A minibinder for a bacterial VRR-NUC domain protein

Our target is a bacterial protein containing a VRR-NUC domain. The site combines a largely hydrophobic patch of strand with neighbouring loops and one face of a helix.

Here is the target: MTEQKIQKRILRFLKDIGAYPAKIVTGNRAGIPDILACVNGRFVAIEVKVPGKEATKLQDLHLQRIKEAGGVAFVAHGADEVREALMKAGLI

And here is our 90-residue starting minibinder: MTREERLERRLVRSAEELSRVMLADPRISPRLRRALRRAVRRVRRRVTARAAVEFAALVTEFVEQYGSDDPEFQAALAQFYADLYRVVFR

The predicted pose of the binder on its target:
């Protein structure tokens, strides 16, 4: 399954739960999360990877910076992981 | 002025510039034009996560419908994303 198909499924899930997602359309800067969303008034940043792939060290650093700023940020390989992460953050 | 206020004002300026470039495109549909104008007003009034992401979603819609090859648009888009991520990162 391609990364684009996984992104579409995640965007659909976010819309279904009443969140406000945006797919980021530029890849000019490495480490930029693929999806930004507003969930329950909070920024959520999601780096999408196909199963078996991990975030790069640069991507992990950026996700950690978001977390340190009080944001919600994570890697997801599908909508189920997004659901789990949002539940852990208390957003759903 | 706090650091967060400075970052938010910068984001407002880059969102306004990006919207100006998009709204100048004669191909833009009346619906997208109205949605962009409303979204920019919401960001200008107060930088919230919802306002910023709703504007970003309309930017994506514009790119998907009309493309993004114009250098002026690309420069404005890059600046907007940089400012958006500074607000998100702090």
């Amino acid at each position: 399954m391609t990364e684009q198909k996984i992104q579409k499924r995640i965007l659909r899930f976010l819309k279904d739960i009443g969140a406000y997602p945006a797919k980021i359309v530029t890849g000019n800067r490495a480490g930029i999360p693929d999806i930004l969303a507003c969930v329950n008034g909070r920024f959520v940043a999601i780096e999408v990877k196909v199963p078996g792939k991990e975030a790069t060290k640069l991507q992990d650093l950026h996700l950690q910076r978001i977390k340190e700023a009080g944001g919600v940020a994570f890697v997801a390989h599908g909508a189920d992981e997004v659901r789990e992460a949002l539940m852990k953050a208390g957003l759903i | 002025m706090t650091r967060e206020e400075r970052l938010e004002r910068r984001l407002v300026r880059s969102a306004e510039e990006l919207s100006r470039v998009m709204l100048a495109d004669p191909r833009i549909s009346p619906r997208l034009r109205r949605a962009l104008r409303r979204a920019v007003r919401r960001v200008r009034r107060r930088v919230t996560a919802r306002a910023a992401v709703e504007f970003a979603a309309l930017v994506t819609e514009f790119v998907e419908q009309y493309g993004s090859d114009d250098p002026e648009f690309q420069a404005a888009l890059a600046q907007f994303y940089a400012d958006l991520y500074r607000v998100v990162f702090r």

Every structure you'll meet, and every gain, loss or tie, is computed rather than measured.

At the start, the binder's third helix runs from the target's Cys38 and Phe43, past Tyr20 and Ala22, to Val25. Its fourth helix covers the target's Ile24 to Thr26, along with Ile32, Pro33, Leu36, His62 and Ile66. Substitutions are always in the binder, and each candidate is built on and compared with the best design so far, the incumbent.

We begin with Gln65Glu, in the third helix, where the glutamine has no lasting contact with the target. The substitution leaves us with a stronger predicted binder. The glutamate makes no lasting contact either, and the binder's Phe89 slips off the target's His62. Added negative charge might suit a target rich in lysine and arginine, but the contacts don't explain the gain. This becomes the incumbent.

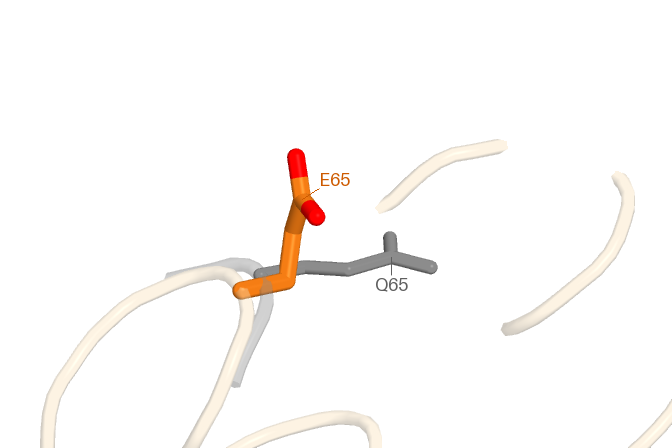
Gln65Glu has no target residue near enough to draw; throughout the close-ups, old side chains are gray, new ones orange and target residues blue. Here and below, any dashes link polar atoms that lie close in one sampled model; only those that persist from model to model count as bonds in the text.

Next is Ala82Leu, in the fourth helix, where the alanine just grazes the target's Arg29. I'd call this a heavy loser for predicted binding. The leucine finds no steady partner, and the binder's Val53 loses the target's Cys38. Perhaps the extra bulk shifts how the helices sit. We keep the alanine.

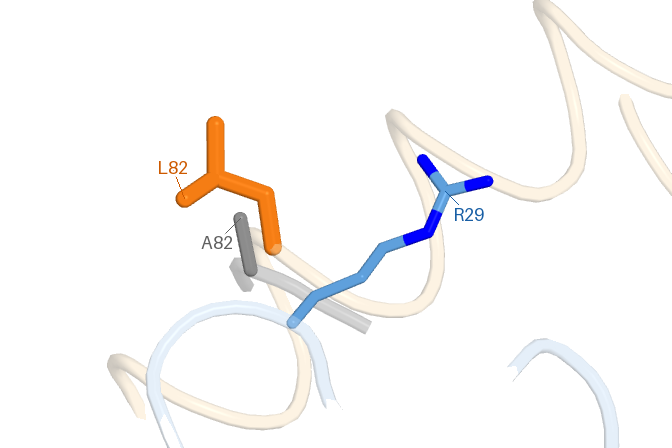
Ala82Leu is shown with the target's Arg29.

Ala56Ile changes a third-helix residue that brushes the target's Ala22. It makes predicted binding weaker, so we set it aside. The isoleucine does pack against Ala22, but the binder's Val53 loses the target's Tyr20 and Cys38, and its Glu54 also loses Tyr20. The larger, branched side chain may prop the helix away from the surface, so a local gain costs contacts further along.

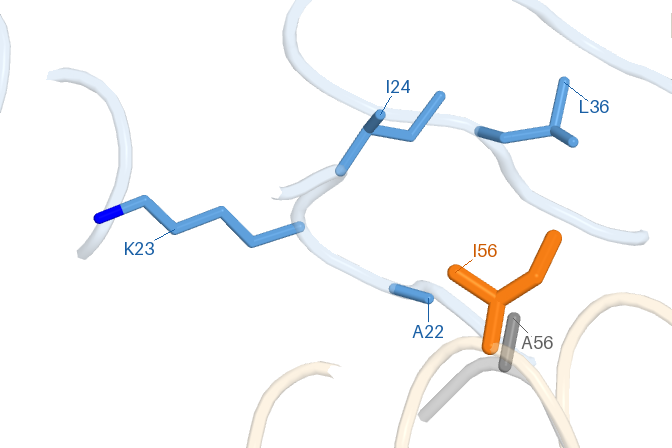
Ala56Ile is shown with the target's Ala22, Lys23, Ile24 and Leu36.

Now take Thr60Ile with Val88Ile. In the third helix, Thr60 hydrogen-bonds to the backbone of the target's Lys23 and rests on Val25. In the fourth, Val88 sits against the target's Leu36 and Phe43. The computed verdict is a badly impaired binder, and the incumbent stays. The candidate has no reliable predicted placement on the target. Isoleucine lacks threonine's hydroxyl and cannot make its side-chain hydrogen bond, a plausible cause, though this pair alone can't assign blame.

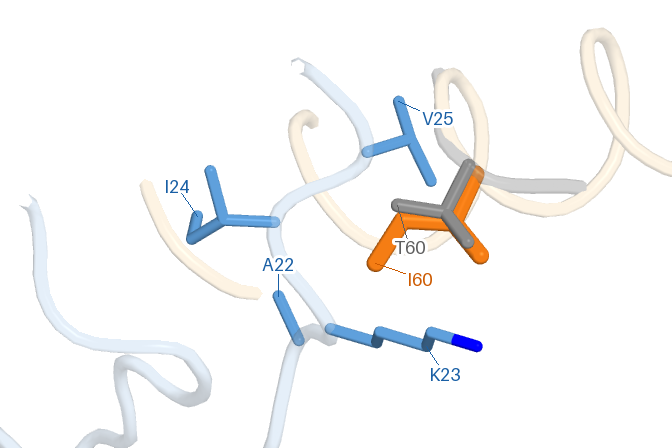
Thr60Ile, overlaid on the incumbent's pose, is shown with the target's Ala22 through Val25.

Another candidate combines Glu54Met and Ala78Glu. The binder's Glu54 lies against the target's Tyr20, while its Ala78 is only just within reach of the target's Arg29. By the model's reckoning, this is a far weaker binder than the incumbent, and we drop it. Methionine still packs on Tyr20, the new glutamate skims the target's Asn28, and the binder's Val53 loses Tyr20. Those modest shifts don't account for so large a fall, or tell us which substitution is responsible.

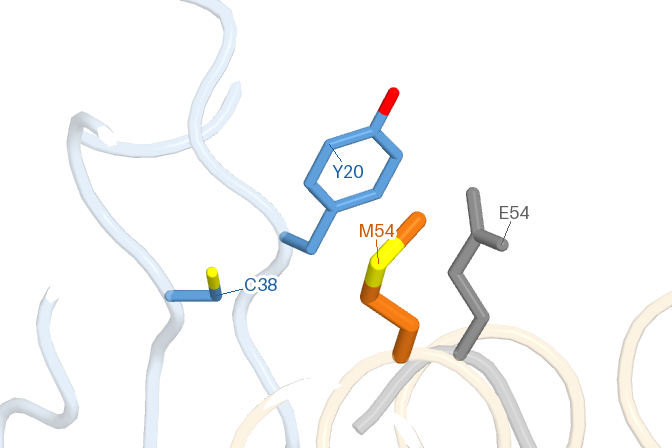
Glu54Met is shown with the target's Tyr20 and Cys38.

Consider Arg50Gln with Val63Ala, both in the third helix. Arg50 hydrogen-bonds to the target's Tyr20 and packs against both it and Cys38, while Val63 meets the target's Val25. With these substitutions, the binder is expected to bind much less tightly, so neither is kept. Glutamine still lies on Tyr20 but gives up the hydrogen bond and Cys38, and alanine hardly reaches Val25. Shortening both side chains may loosen the helix at both ends of its contact stretch.

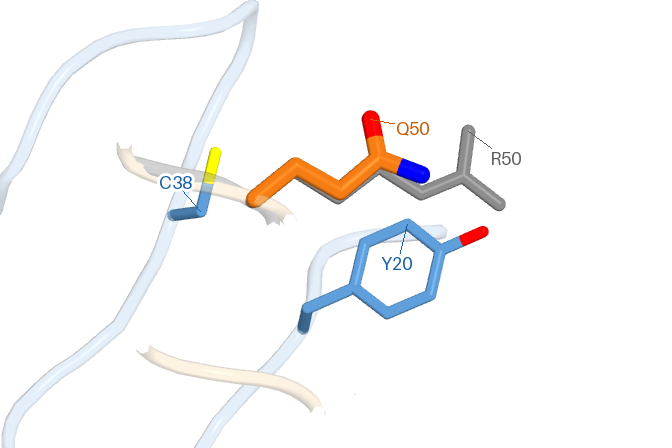
Arg50Gln is shown with the target's Tyr20 and Cys38.

We turn to Tyr85Ile, in the fourth helix. The tyrosine began with a hydrogen bond to the backbone of the target's Pro33, but in the incumbent it only brushes the target's Ile32. The substitution leaves a weaker predicted binder and is discarded. Isoleucine packs on Ile32, and the binder's Val87 picks up the target's Phe43, while its Val53 loses Tyr20. Despite the added contacts, a short, branched side chain may fit here less well than a flat ring.

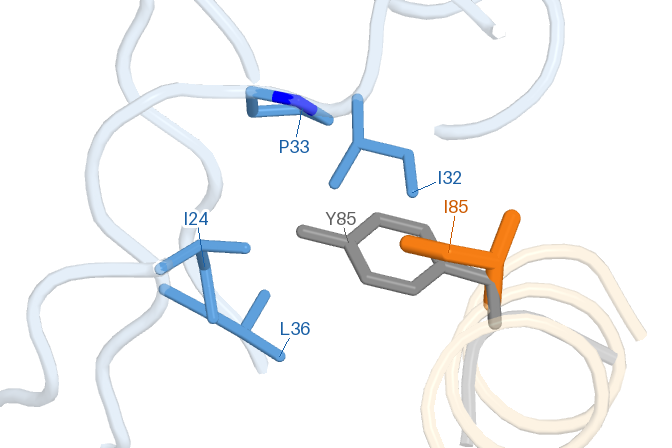
Tyr85Ile is shown with the target's Ile24, Ile32, Pro33 and Leu36.

Next come Ala15Val and Phe89Glu together. Ala15, in the first helix, has no regular contact with the target, and Phe89, at the end of the fourth, leans on the target's Ile66. I'd call the pair a winner for predicted binding, and it becomes the incumbent. The valine also stays clear of the target, but the glutamate hydrogen-bonds to the target's His62 and lies against its Arg65. An acid makes chemical sense beside these polar, basic neighbours. Still, the valine could help within the binder's own fold, so neither gets sole credit.

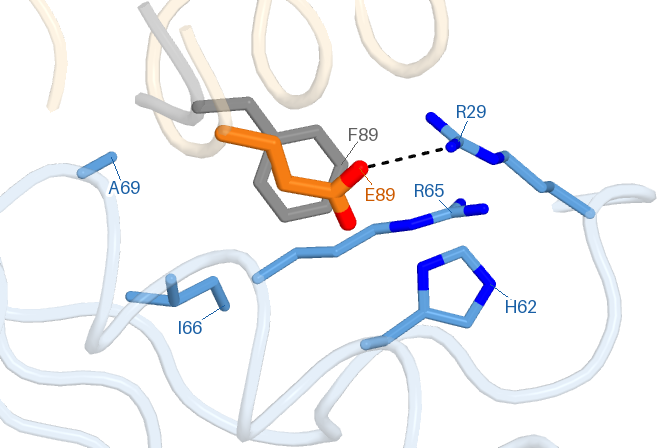
Phe89Glu is shown with the target's Arg29, His62, Arg65, Ile66 and Ala69.

We return to position 85 with Tyr85Phe. In this incumbent, the tyrosine nestles among the target's Ile24, Ile32, Pro33, Leu36 and Ile66. The substitution makes predicted binding stronger, and we carry it forward. Phenylalanine keeps all those partners, though the binder's Val53 loses the target's Tyr20. My reading is that this hydrophobic pocket welcomes the ring, which isoleucine lacked, and does better without burying a hydroxyl that no longer has a hydrogen bond to the target.

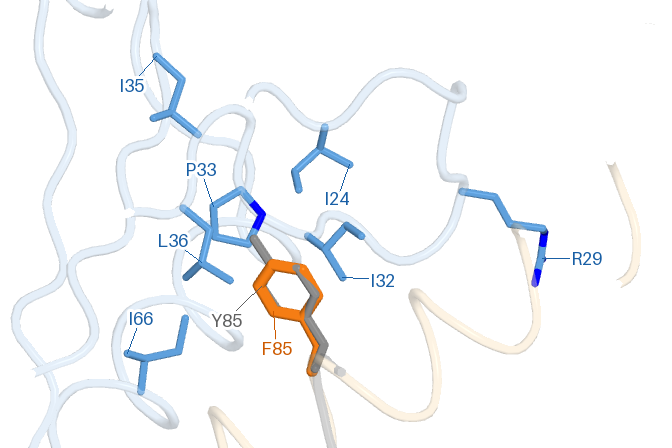
Tyr85Phe is shown with target residues including Ile24, Ile32, Pro33, Leu36 and Ile66.

Now we pair Tyr81Trp with Val88Ile, both in the fourth helix. Tyr81 lies along the target's Ile24, Val25 and Thr26 and hydrogen-bonds to the Val25 backbone. Val88 contacts the target's Leu36, Phe43 and Ile66. The prediction is a severely impaired binder, so the incumbent holds. No trustworthy pose emerges. Tryptophan is bulkier than tyrosine and has no hydroxyl, so it may fit this loop poorly, but it has not been tried alone.

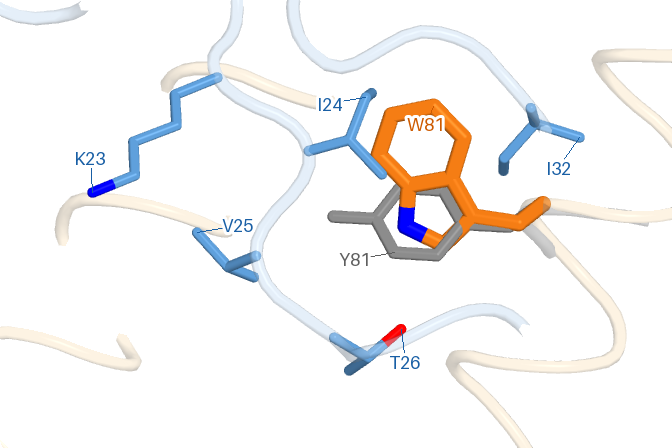
Tyr81Trp, overlaid on the incumbent's pose, is shown with the target's Lys23 through Thr26 and Ile32.

Glu64Arg reverses a charge in the third helix, where the glutamate lightly touches the target's Lys23. The model reckons this a much weaker binder than the incumbent, and we keep the glutamate. The binder adopts a different pose, with the arginine grazing the target's Gly18 and Tyr20. Repulsion from Lys23 is a reasonable guess, since charges act even where contact is slight.

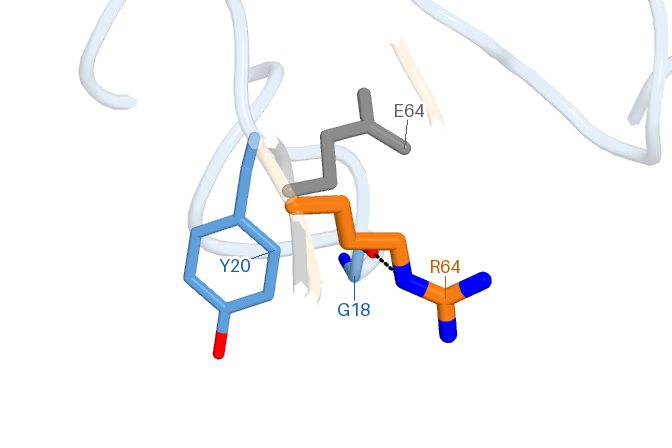
Glu64Arg is shown with the target's Gly18 and Tyr20, with the incumbent overlaid on the candidate's pose.

Tyr81Phe removes just the hydroxyl from the binder's tyrosine that lines the target's Ile24 to Thr26 and bonds to the Val25 backbone. With Tyr81Phe, the binder is expected to bind far less tightly, so the tyrosine stays. The model can no longer place the binder with confidence. That points to the hydrogen bond as an anchor, and fits the tryptophan result. Notice that the same chemical change helped at position 85, where the hydroxyl had no target partner at the time.

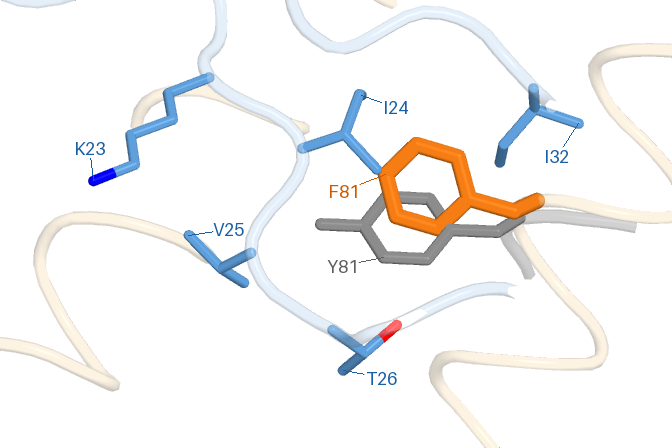
Tyr81Phe, overlaid on the incumbent's pose, is shown with the target's Lys23 through Thr26 and Ile32.

Arg90Leu alters the binder's C-terminal residue, which makes glancing contact with the target's Ala69. It leaves a far weaker predicted binder, and we pass it over. There is no dependable pose to inspect, and that faint original contact doesn't explain the result. Arginine may simply suit an exposed chain end better than leucine does.

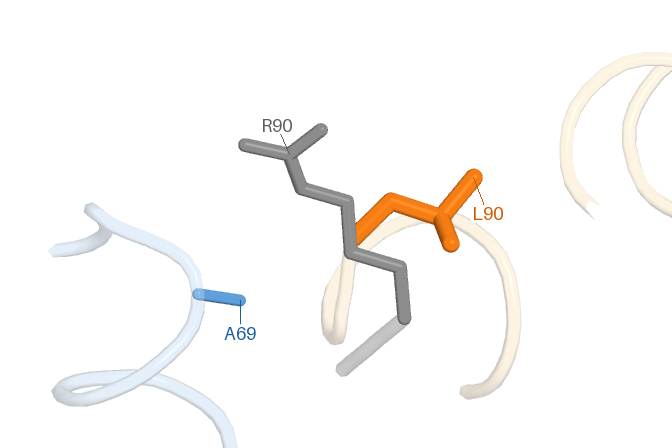
Arg90Leu, overlaid on the incumbent's pose, is shown with the target's Ala69.

Take Ala57Met with Leu84Trp. Ala57, in the third helix, sits against the target's Ala22, and Leu84, in the fourth, against the target's Leu36. I'd call this pair a big loser for predicted binding, and the incumbent is unchanged. The model finds no convincing way to seat it. Both substitutions add bulk where the surfaces already meet, so crowding seems likely, from either or both.

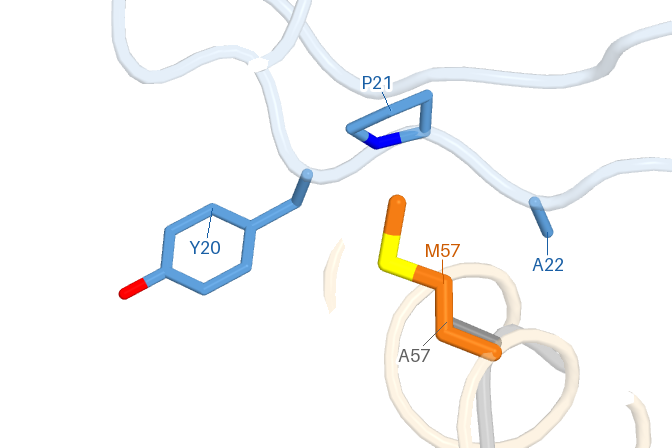
Ala57Met, overlaid on the incumbent's pose, is shown with the target's Tyr20, Pro21 and Ala22.

Here is Val88Ile by itself, replacing the valine that touches the target's Leu36, Phe43 and Ile66. It makes predicted binding essentially no different, so we retain valine. Isoleucine keeps the same partners, while the binder's Phe85 loses the target's Leu36. Apparently an extra carbon fits but buys nothing. This casts suspicion on Thr60Ile and Tyr81Trp in the earlier pairs, though Thr60Ile was tried on an older incumbent.

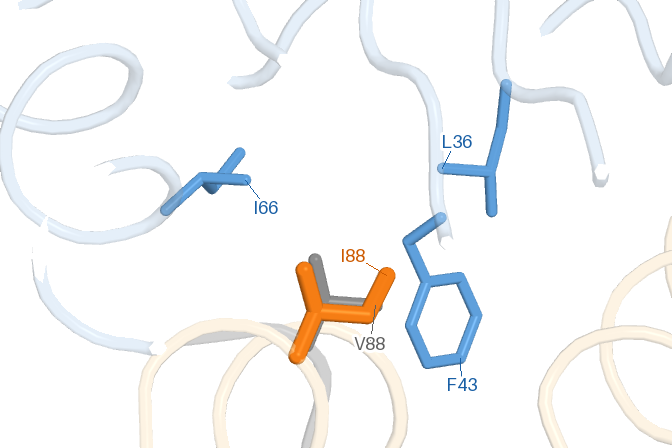
Val88Ile is shown with the target's Leu36, Phe43 and Ile66.

Then we have Glu54Leu with Val63Ala, at the third-helix positions that rest on the target's Tyr20 and Val25, respectively. The computed verdict is a roughly equivalent binder, and the incumbent remains. Leucine packs on Tyr20, and this time alanine holds on to Val25. Unless the effects cancel, both positions have some latitude. That makes Arg50Gln and Ala78Glu the likelier culprits in their earlier pairs, though neither was isolated.

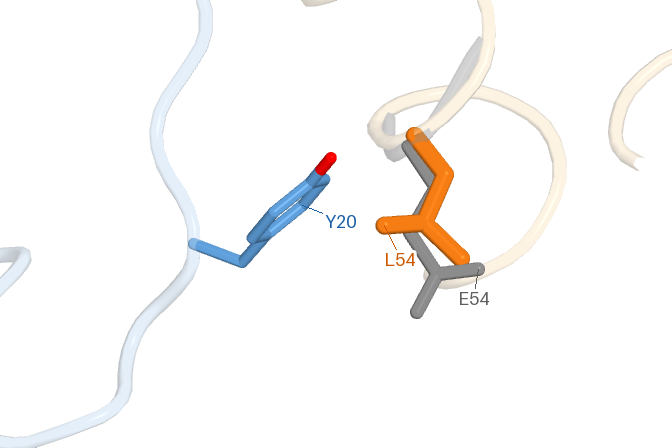
Glu54Leu is shown with the target's Tyr20.

The best design overall therefore carries Ala15Val, Gln65Glu, Tyr85Phe and Phe89Glu. It is predicted to bind far better than the start, with a confidently modelled interface in which its Glu89 also forms a salt bridge to the target's Arg65.

Its sequence is: MTREERLERRLVRSVEELSRVMLADPRISPRLRRALRRAVRRVRRRVTARAAVEFAALVTEFVEEYGSDDPEFQAALAQFYADLFRVVER

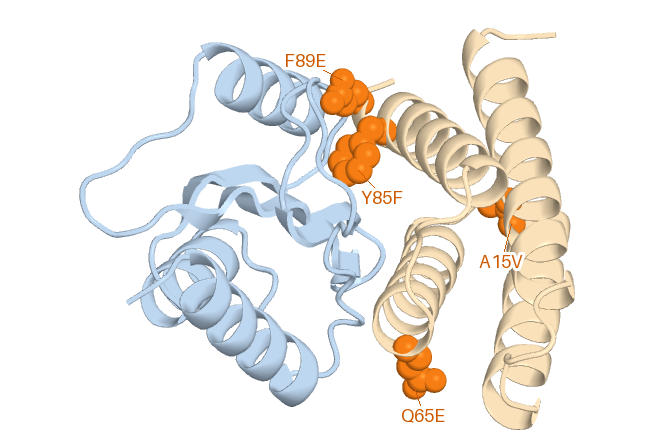
The whole final complex shows the target in pale blue, the binder in pale orange and the side chains that differ from the start as orange spheres.

So what does this target want? The predictions favor hydroxyls that reach the backbone of its Lys23 to Val25 loop, from the binder's Tyr81 and probably Thr60. They favor phenylalanine at binder position 85, in the pocket around the target's Ile32 and Pro33, and moderate aliphatic side chains, Val53, Leu84 and Val88, over the target's Leu36 and Phe43 patch. At the edges, they support an acid at binder position 89 facing the target's His62 and Arg65, glutamates at binder positions 64 and 65, arginine at 90 and, more tentatively, arginine at 50 beside the target's Tyr20.

They argue against enlarging the binder's Ala56 or Ala82, and possibly Ala57 or Leu84, against positive charge near the target's Lys23, and against removing a hydroxyl that is bonded to the target's backbone.